# Fitting an antibody Fv to an acyl carrier protein

This site on a Micromonospora acyl carrier protein mixes exposed hydrophobic side chains with charged and polar groups. A binder has to cover the former without stripping water from the latter and leaving them unpartnered. All structures and outcomes here are computed, and none has been tested experimentally.

Target sequence: MSATTWPAPFEAILRRYLAAVSTDEDVPAEPLVDLGLDSLRATALLTELEKEFGVDFGDEVLDPALFSSAGHMWTVVQGLMGDSSSRAPQ

Starting Fv: VH: QVQLVQSGAEVKKPGSSVKVSCKASGYSSYRVELSWVRQAPGQGLEYLGYIFQLIGAINYNDKFKGRVTITADKSTSTAYMELSSLRSEDTAVYYCAREDFSNTEPSKQVWGQGTMVTVSS VL: DVVMTQSPLSLPVTLGQPASISCRSSQSLLDVNGNNILYWFQQRPGQSPRRLIYKASNLDSGVPDRFSGSGSGTDFTLKISRVEAEDVGVYYCMQHQQPPLTFGQGTKLEIK

Computed backbone of the complex, before any changes:
């Protein structure tokens, strides 16, 4: 779970916006709204992830499933990192 | 560019409910917060709640807990606010406001025209 | 709930003169990134509110540069450098740092 799930920079950013997660516990696999995320924090979280990982959350990946768990969010970010590096300029 | 059009004025009796609609023209996005705010005659603005579909968040002002229900229908780009157990003190203009975080900063914000709800015997 | 206190509640101003409106919050409005989650709205007579200032000091699109916002933490100010006739209305501060969203009482700006 923890060692194979996501890199430390992702977790550091994520925890800044999940007020219901204590520093002593792993990030639960619950929907992020249940971990303290709200509208402004969700928007700030996406912006910070875009900056840190060099990705762009387009409308096609922006749906409620993105926030269904930290693991799913990382999977989407990771996919965008691969897509942006492999996308041919058109 | 985006416009919010609200349903028409309503006259209601105490104890009944009212449901106000707010229809958005234009592109639908998950990065949209829709808020409901009311203004009693001659008074200031009072927050009721919001819905933010991207994370499934619905937040209500505790002053109204149990009486306010906010919903949205993405297929029609319409949001609804229902206020139950109406009292004369609920007489106000009810506004919807939309904040779209999809574009560059600042976020785009638009208000509906307001819906007058009058509660009287 | 975060209490937002505006002063003055009534502000008569001579055309062309400056105006200043204060807003104080019962709690700090700074977020984890150092932004002040404080907004200013204008409501002209008979109209819906419109946003003037976002994040305490940033002018919204289409707002004249005679409007400015300042302050941090718990103390905020909206200034109009030279009041024009179209500035008549009620001005509200609002915080979005801590749910529920809360508004100040409003400041009614009048020309005299």
């Amino acid at each position: 779970m923890s060692a194979t799930t996501w890199p430390a920079p992702f977790e550091a950013i994520l925890r800044r916006y999940l007020a219901a997660v204590s520093t002593d516990e792993d990030v639960p696999a619950e929907p992020l709204v249940d971990l303290g995320l709200d509208s402004l924090r969700a928007t700030a979280l996406l912006t910070e992830l875009e900056k840190e990982f060099g990705v762009d959350f387009g409308d096609e990946v922006l749906d409620p499933a993105l926030f269904s768990s930290a693991g799913h969010m990382w999977t989407v970010v990771q996919g965008l990192m691969g897509d942006s590096s492999s996308r041919a300029p058109q | 560019q985006v416009q919010l059009v609200q349903s028409g004025a309503e006259v209601k009796k105490p104890g009944s409910s009212v449901k106000v609609s707010c229809k958005a023209s234009g592109y639908s996005s998950y990065r949209v917060e829709l808020s409901w705010v009311r203004q009693a005659p001659g008074q200031g603005l009072e927050y009721l709640g919001y819905i933010f579909q991207l994370i499934g968040a619905i937040n209500y002002n505790d002053k109204f807990k149990g009486r306010v229900t906010i919903t949205a229908d993405k297929s029609t780009s319409t949001a609804y606010m229902e206020l139950s157990s109406l009292r004369s003190e609920d007489t106000a203009v009810y506004y919807c406001a939309r904040e779209d975080f999809s574009n560059t900063e600042p976020s785009k914000q638009v208000w509906g025209q307001g819906t007058m709800v009058t509660v009287s015997s | 709930d975060v209490v937002m206190t505006q002063s003055p509640l009534s502000l008569p101003v001579t055309l062309g003169q400056p105006a200043s409106i204060s807003c104080r919050s019962s709690q700090s409005l700074l977020d984890v990134n150092g932004n002040n989650i404080l907004y200013w709205f204008q409501q002209r007579p008979g109209q819906s509110p419109r946003r003037l200032i976002y994040k305490a000091s940033n002018l919204d699109s289409g707002v004249p540069d005679r409007f400015s916002g300042s302050g941090s933490g718990t103390d905020f100010t909206l200034k109009i450098s030279r009041v024009e006739a179209e500035d008549v209305g009620v001005y509200y501060c609002m915080q979005h740092q801590q749910p529920p969203l809360t508004f100040g009482q409003g400041t009614k700006l009048e020309i005299k």

Heavy and light mark the binder's residues, numbered sequentially along each chain. Each variant is built on and compared with the template, meaning the best design so far.

## CDR-H1 and CDR-L1

With heavy p.Tyr30Lys, the binder is predicted to bind far more tightly. In CDR-H1, the tyrosine lies against target Leu62, Asp63 and Pro64. Lysine keeps the Leu62 contact and hydrogen-bonds to the backbone of target Asp59 and Leu62. A flexible, positive donor probably suits this acidic loop better than a ring does. This variant becomes the template.

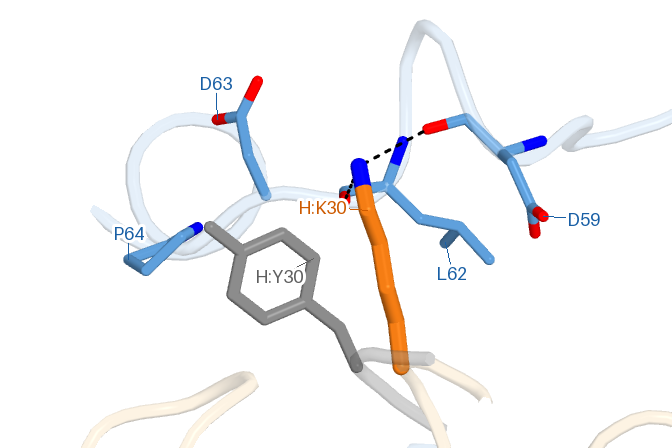
Heavy p.Tyr30Lys, with the old side chain gray, the new one orange, and target Asp59, Leu62, Asp63 and Pro64 blue. Only one of the repeated predictions is pictured each time, with dashes for its possible hydrogen bonds; the description keeps to bonds found in a majority of the models.

The modelled complex with light p.Val32Tyr is less tight than the template's. This CDR-L1 position trades contact with target Tyr17 for Arg16, and light Asn33 loses a hydrogen bond to that arginine. The larger ring may displace its neighbour, and valine stays.

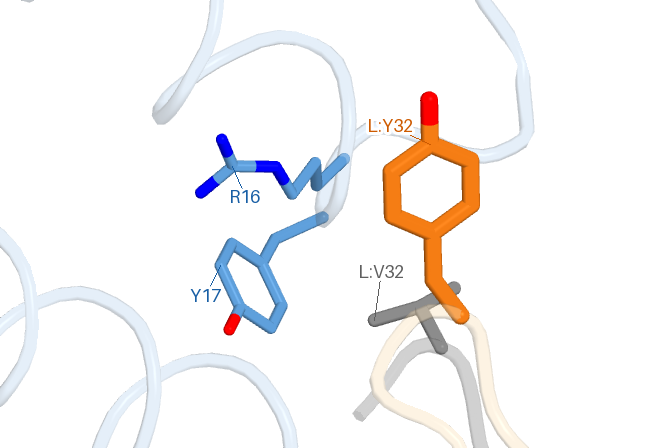
Light p.Val32Tyr beside target Arg16 and Tyr17.

The binder bearing heavy p.Glu33Lys falls far below the template in the prediction. The CDR-H1 glutamate only grazes target Ser39 in this template, and the variant cannot be placed reliably. Charge reversal is a plausible cause, but so faint a contact does not explain the size of the loss.

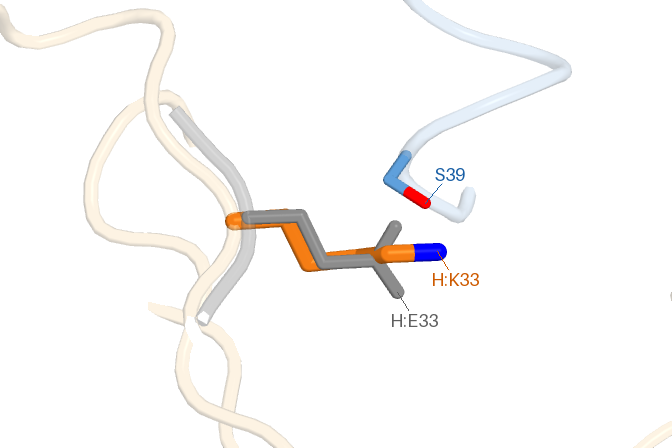
Heavy p.Glu33Lys near target Ser39, with the variant laid onto the template's pose.

## CDR-H2 and the start of a target helix

Once heavy p.Tyr50Ile is introduced, predicted binding is looser. The tyrosine sits at the fringe of target Asp38 and Ser39, whereas isoleucine meets target Leu40 and hydrogen-bonds to Ser39 through its own backbone. The pose shifts: new contacts form with target Ala42, Thr43 and Leu46, but heavy Arg31 loses its bond to the target Phe57 backbone, and heavy Ile55 leaves target Leu37 and Asp38. The gains apparently do not cover the losses.

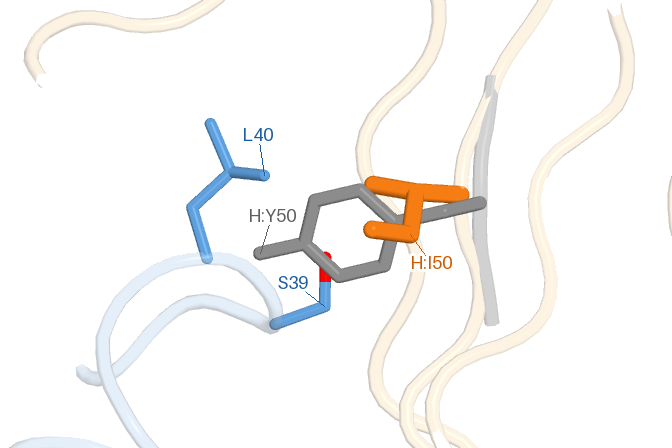
Heavy p.Tyr50Ile with target Ser39 and Leu40, the old binder laid onto the new pose.

The complex with heavy p.Leu54Val/heavy p.Gly56Met/light p.His96Met is computed to be far weaker. In the template, heavy Leu54 rests on target Leu62, Asp63 and Phe67, heavy Gly56 brushes target Val33, and light His96 covers target Leu40. The variant has no trustworthy pose. Shortening the leucine or crowding the glycine's position could be responsible, but the effects cannot be separated.

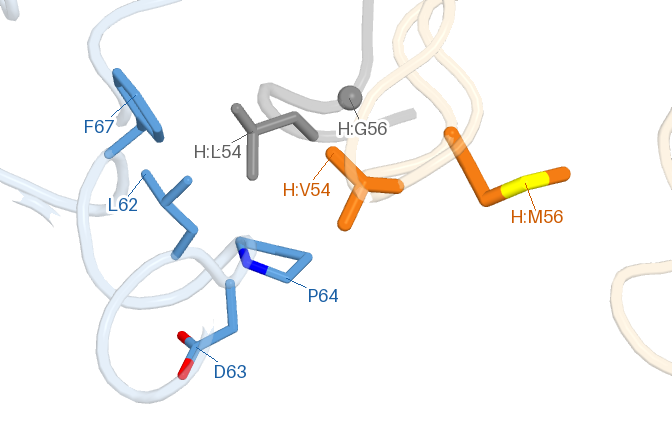
Heavy p.Leu54Val/p.Gly56Met laid onto the template's pose, with target Leu62, Asp63, Pro64 and Phe67.

The binder bearing heavy p.Ala57Phe is predicted to outperform the template. Alanine hardly reaches target Val33, while the phenyl ring lies against both Val33 and Asp38. Heavy Tyr50 also settles onto target Ser39, hydrogen-bonding to its side chain and backbone. The ring seems to fill spare room and help seat CDR-H2, and it is carried forward.

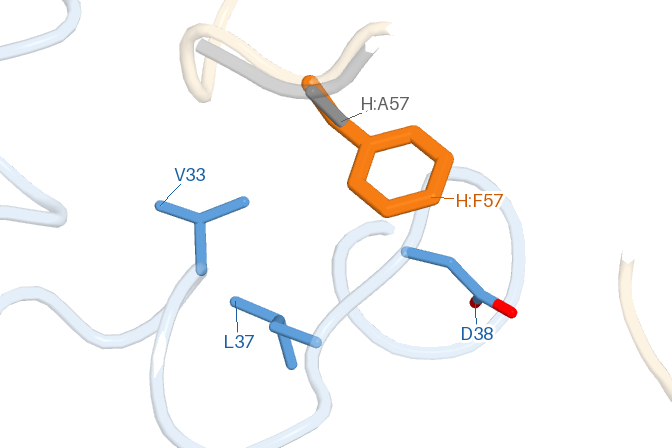
Heavy p.Ala57Phe with target Val33, Leu37 and Asp38.

## CDR-H1 and the acidic loop

With heavy p.Lys30Ile, the binder is expected to bind far more loosely. Isoleucine still touches target Leu62, but its side chain cannot donate lysine's hydrogen bonds to the target backbone. Heavy Tyr50, Leu54 and Ile55 lose contacts too. Taken with the tyrosine result, this suggests that hydrophobic contact alone serves heavy position 30 poorly.

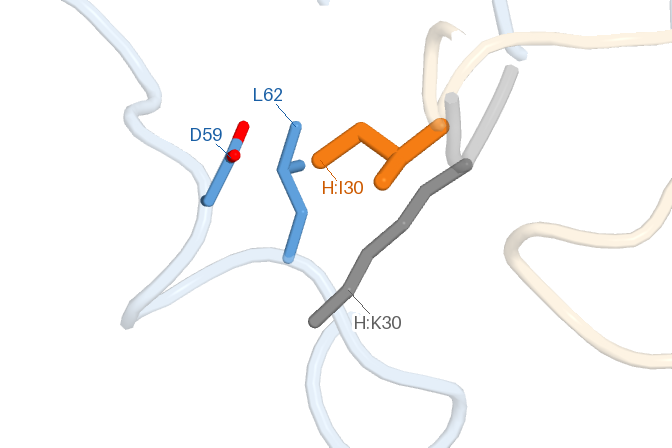
Heavy p.Lys30Ile beside target Asp59 and Leu62.

The modelled complex with heavy p.Arg31Leu/heavy p.Phe57Leu/light p.Pro99Phe is weaker than the template's. Leucine at heavy 31 keeps contact with target Leu62 but gives up arginine's salt bridge to target Glu50 and its hydrogen bond to the target Phe57 backbone. Heavy Leu57 still covers target Val33 and Asp38, while light Phe99 finds no lasting partner where proline skimmed Asp38. Losing the arginine is the likeliest cause, though it is not tested alone.

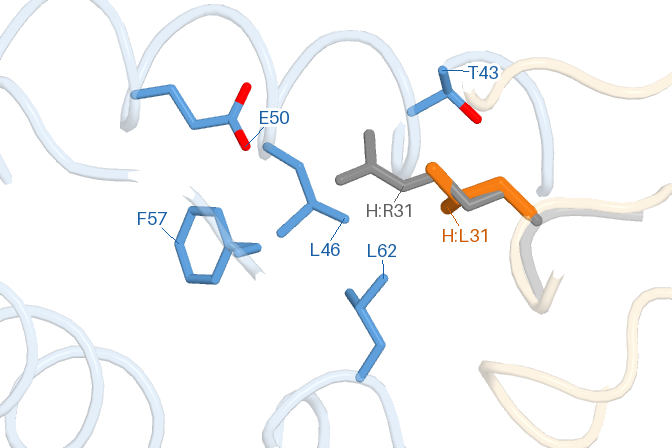
Heavy p.Arg31Leu with target Thr43, Leu46, Glu50, Phe57 and Leu62.

## CDR-L3 at target Asp38

The binder bearing light p.Pro99His performs like the template in the prediction. Histidine lies against target Asp38, which proline only skims. The added contact brings no evident benefit, so the template keeps proline.

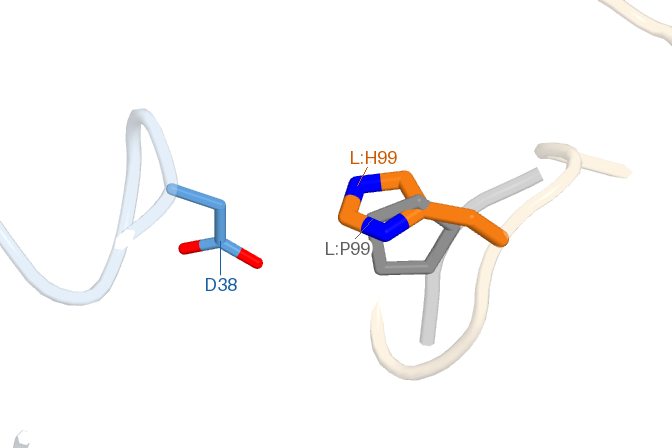
Light p.Pro99His beside target Asp38.

With light p.Pro99Asn, predicted binding is about as before. The amide turns proline's faint contact into a hydrogen bond with target Asp38, which may only repay the cost of taking both groups out of water. The template is unchanged.

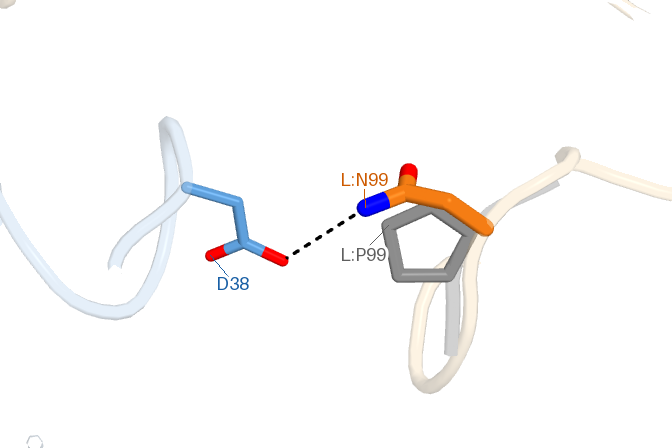
Light p.Pro99Asn beside target Asp38.

## Branched side chains in CDR-H2 and CDR-L1

The complex with heavy p.Ile55Leu is computed to be far less tight. Isoleucine spans target Leu37, Asp38, Ala42 and Phe67, and leucine retains only Phe67. The two side chains are isomers with similar hydrophobicity, so shape is the likely explanation: branching at the beta carbon seems to fit this patch better than branching one carbon farther out.

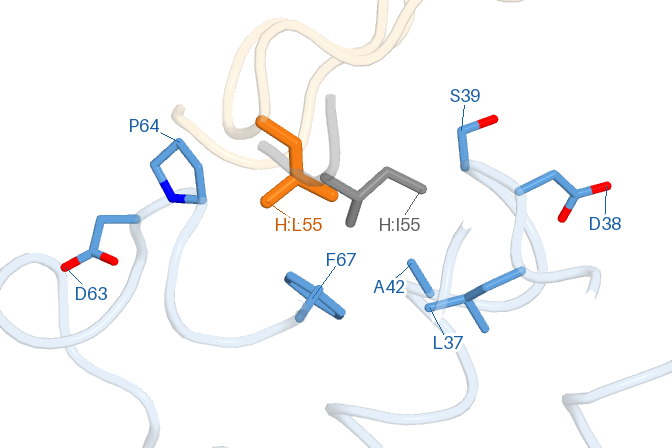
Heavy p.Ile55Leu among target Leu37, Asp38, Ala42, Phe67 and nearby residues.

Light p.Val32Tyr, now made on the template containing heavy Phe57, is again predicted to underperform. Valine touches both target Arg16 and Tyr17 here, and tyrosine only Arg16. Contact with Tyr17 disappears in both backgrounds, suggesting that the ring fits this spot poorly.

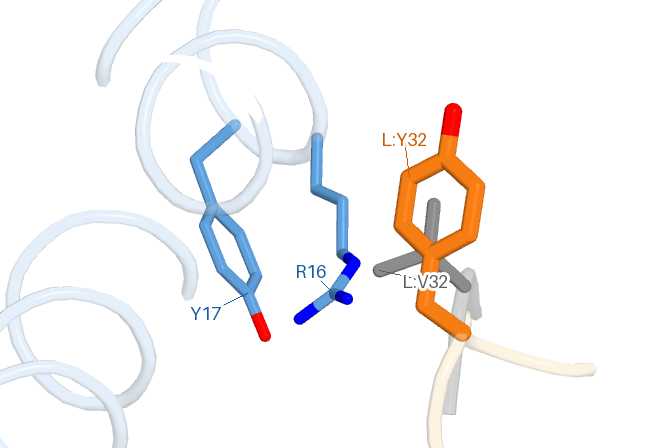
Light p.Val32Tyr with target Arg16 and Tyr17.

## Heavy and light loops across the site

With heavy p.Gln53Pro/light p.Gln97Glu/light p.Pro99His, the binder is predicted to bind more tightly. Heavy 53 stays at the fringe of target Pro64. Light 97 loses its backbone hydrogen bond to target Arg41 but places a negative charge nearby. Light His99 rests on target Asp38, and heavy Ile55 gains contact with target Val33.

Proline may stiffen CDR-H2, and glutamate may attract the arginine. Since the histidine alone makes little difference, the gain probably needs at least one of the other substitutions, but the contacts do not show which. All three enter the template.

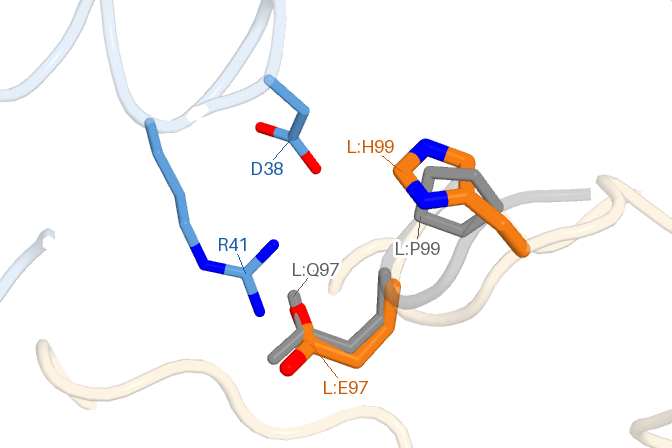
Light p.Gln97Glu/p.Pro99His with target Asp38 and Arg41.

The modelled complex with heavy p.Leu54Tyr/light p.Val32Met/light p.His96Met is far weaker. Unlike leucine, heavy Tyr54 misses target Phe67 and only brushes the Leu62 to Pro64 stretch. Light Met32 keeps target Tyr17 and adds Arg16, and light Met96 keeps target Leu40. The pose shifts, and despite a new salt bridge from heavy Arg31 to target Asp56, hydrogen bonds to target Leu62 and Ser39 are lost. Suspicion falls on the bulky tyrosine, though it is not isolated.

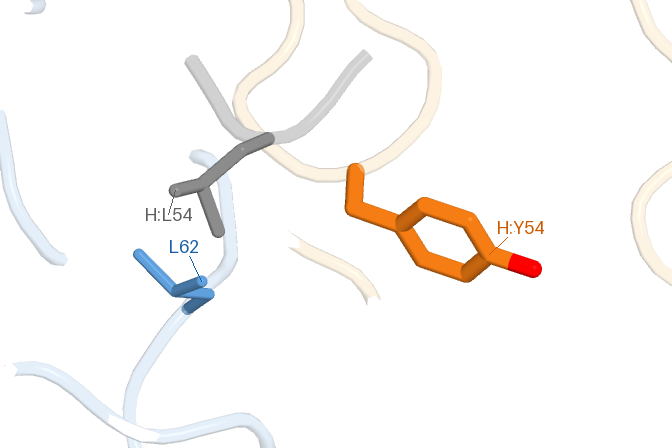
Heavy p.Leu54Tyr near target Leu62, the old binder laid onto the new pose.

The binder bearing heavy p.Glu33Ile/p.Phe57Leu/p.Phe101Leu is predicted to fall far short of the template. There, heavy Glu33 hydrogen-bonds to target Ser39, heavy Phe57 covers target Val33 and Asp38, and heavy Phe101 in CDR-H3 covers target Leu40 and Thr43. No dependable pose emerges for the variant. Removing an acceptor while shrinking both aromatic side chains may take away too much at once.

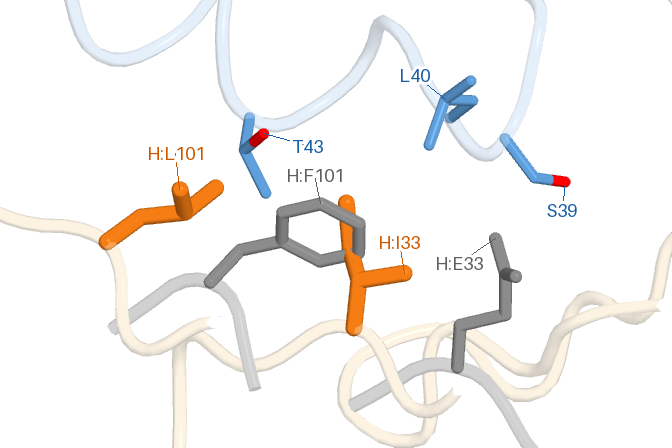
Heavy p.Glu33Ile/p.Phe101Leu with target Ser39, Leu40 and Thr43.

Once heavy p.Phe52Val/light p.Ile37Thr/light p.His96Leu is introduced, predicted binding is far looser. Heavy 52 nearly loses target Ser39, light 96 nearly loses target Leu40, and light 37 gives up its faint touch on that leucine. In the shifted pose, heavy Tyr50 and light His99 reach Leu40, but heavy Glu33 loses its Ser39 bond and heavy Ile55 leaves target Leu37 and Asp38. The smaller side chains may together support the helix less well, and the template stands.

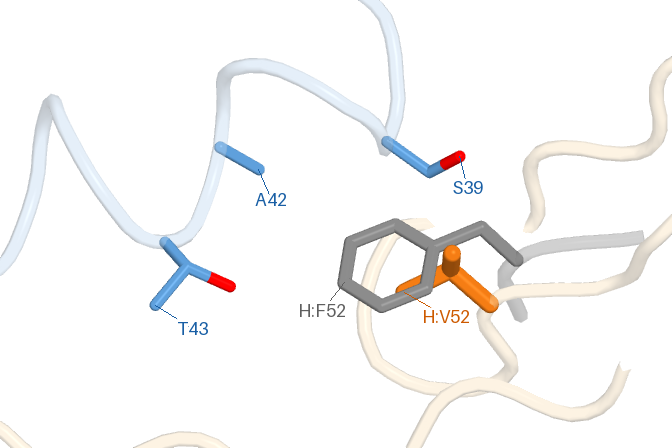
Heavy p.Phe52Val with target Ser39, Ala42 and Thr43.

## The whole interface

The best design overall carries heavy p.Tyr30Lys/p.Gln53Pro/p.Ala57Phe and light p.Gln97Glu/p.Pro99His. Its interface is modelled with confidence, and its predicted binding is far better than that of the starting Fv.

Final sequence: VH: QVQLVQSGAEVKKPGSSVKVSCKASGYSSKRVELSWVRQAPGQGLEYLGYIFPLIGFINYNDKFKGRVTITADKSTSTAYMELSSLRSEDTAVYYCAREDFSNTEPSKQVWGQGTMVTVSS VL: DVVMTQSPLSLPVTLGQPASISCRSSQSLLDVNGNNILYWFQQRPGQSPRRLIYKASNLDSGVPDRFSGSGSGTDFTLKISRVEAEDVGVYYCMQHEQHPLTFGQGTKLEIK

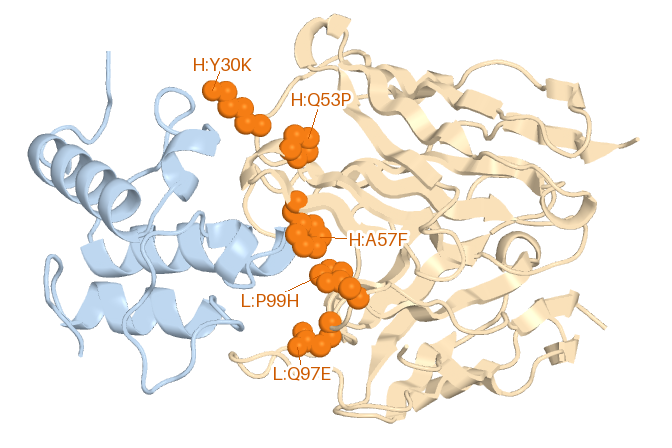
The final complex, with the target pale blue, the binder pale orange and side chains that differ from the start as orange spheres.

The predictions favor an interface carried mainly by the heavy chain. Facing the target's acidic loop and Glu50, they prefer long, positive hydrogen-bond donors: lysine at heavy 30 and, less certainly, arginine at heavy 31. The patch around target Val33, Leu37 and Phe67 is best served by beta-branched isoleucine at heavy 55 and a phenyl ring at heavy 57. Target Ser39 is best matched by polar partners, heavy Glu33 and Tyr50.

Heavy Leu54, Phe52 and Phe101 and light His96 look worth keeping for their packing, although that evidence comes only from combined substitutions, as does the case for heavy Pro53 and light Glu97. Light 99 accepts proline, histidine or asparagine about equally.

The predictions argue against isoleucine at heavy 30 or 50, a positive charge at heavy 33 and tyrosine at light 32. They also warn against assuming that a conservative swap is safe, since even leucine is a poor stand-in for heavy Ile55.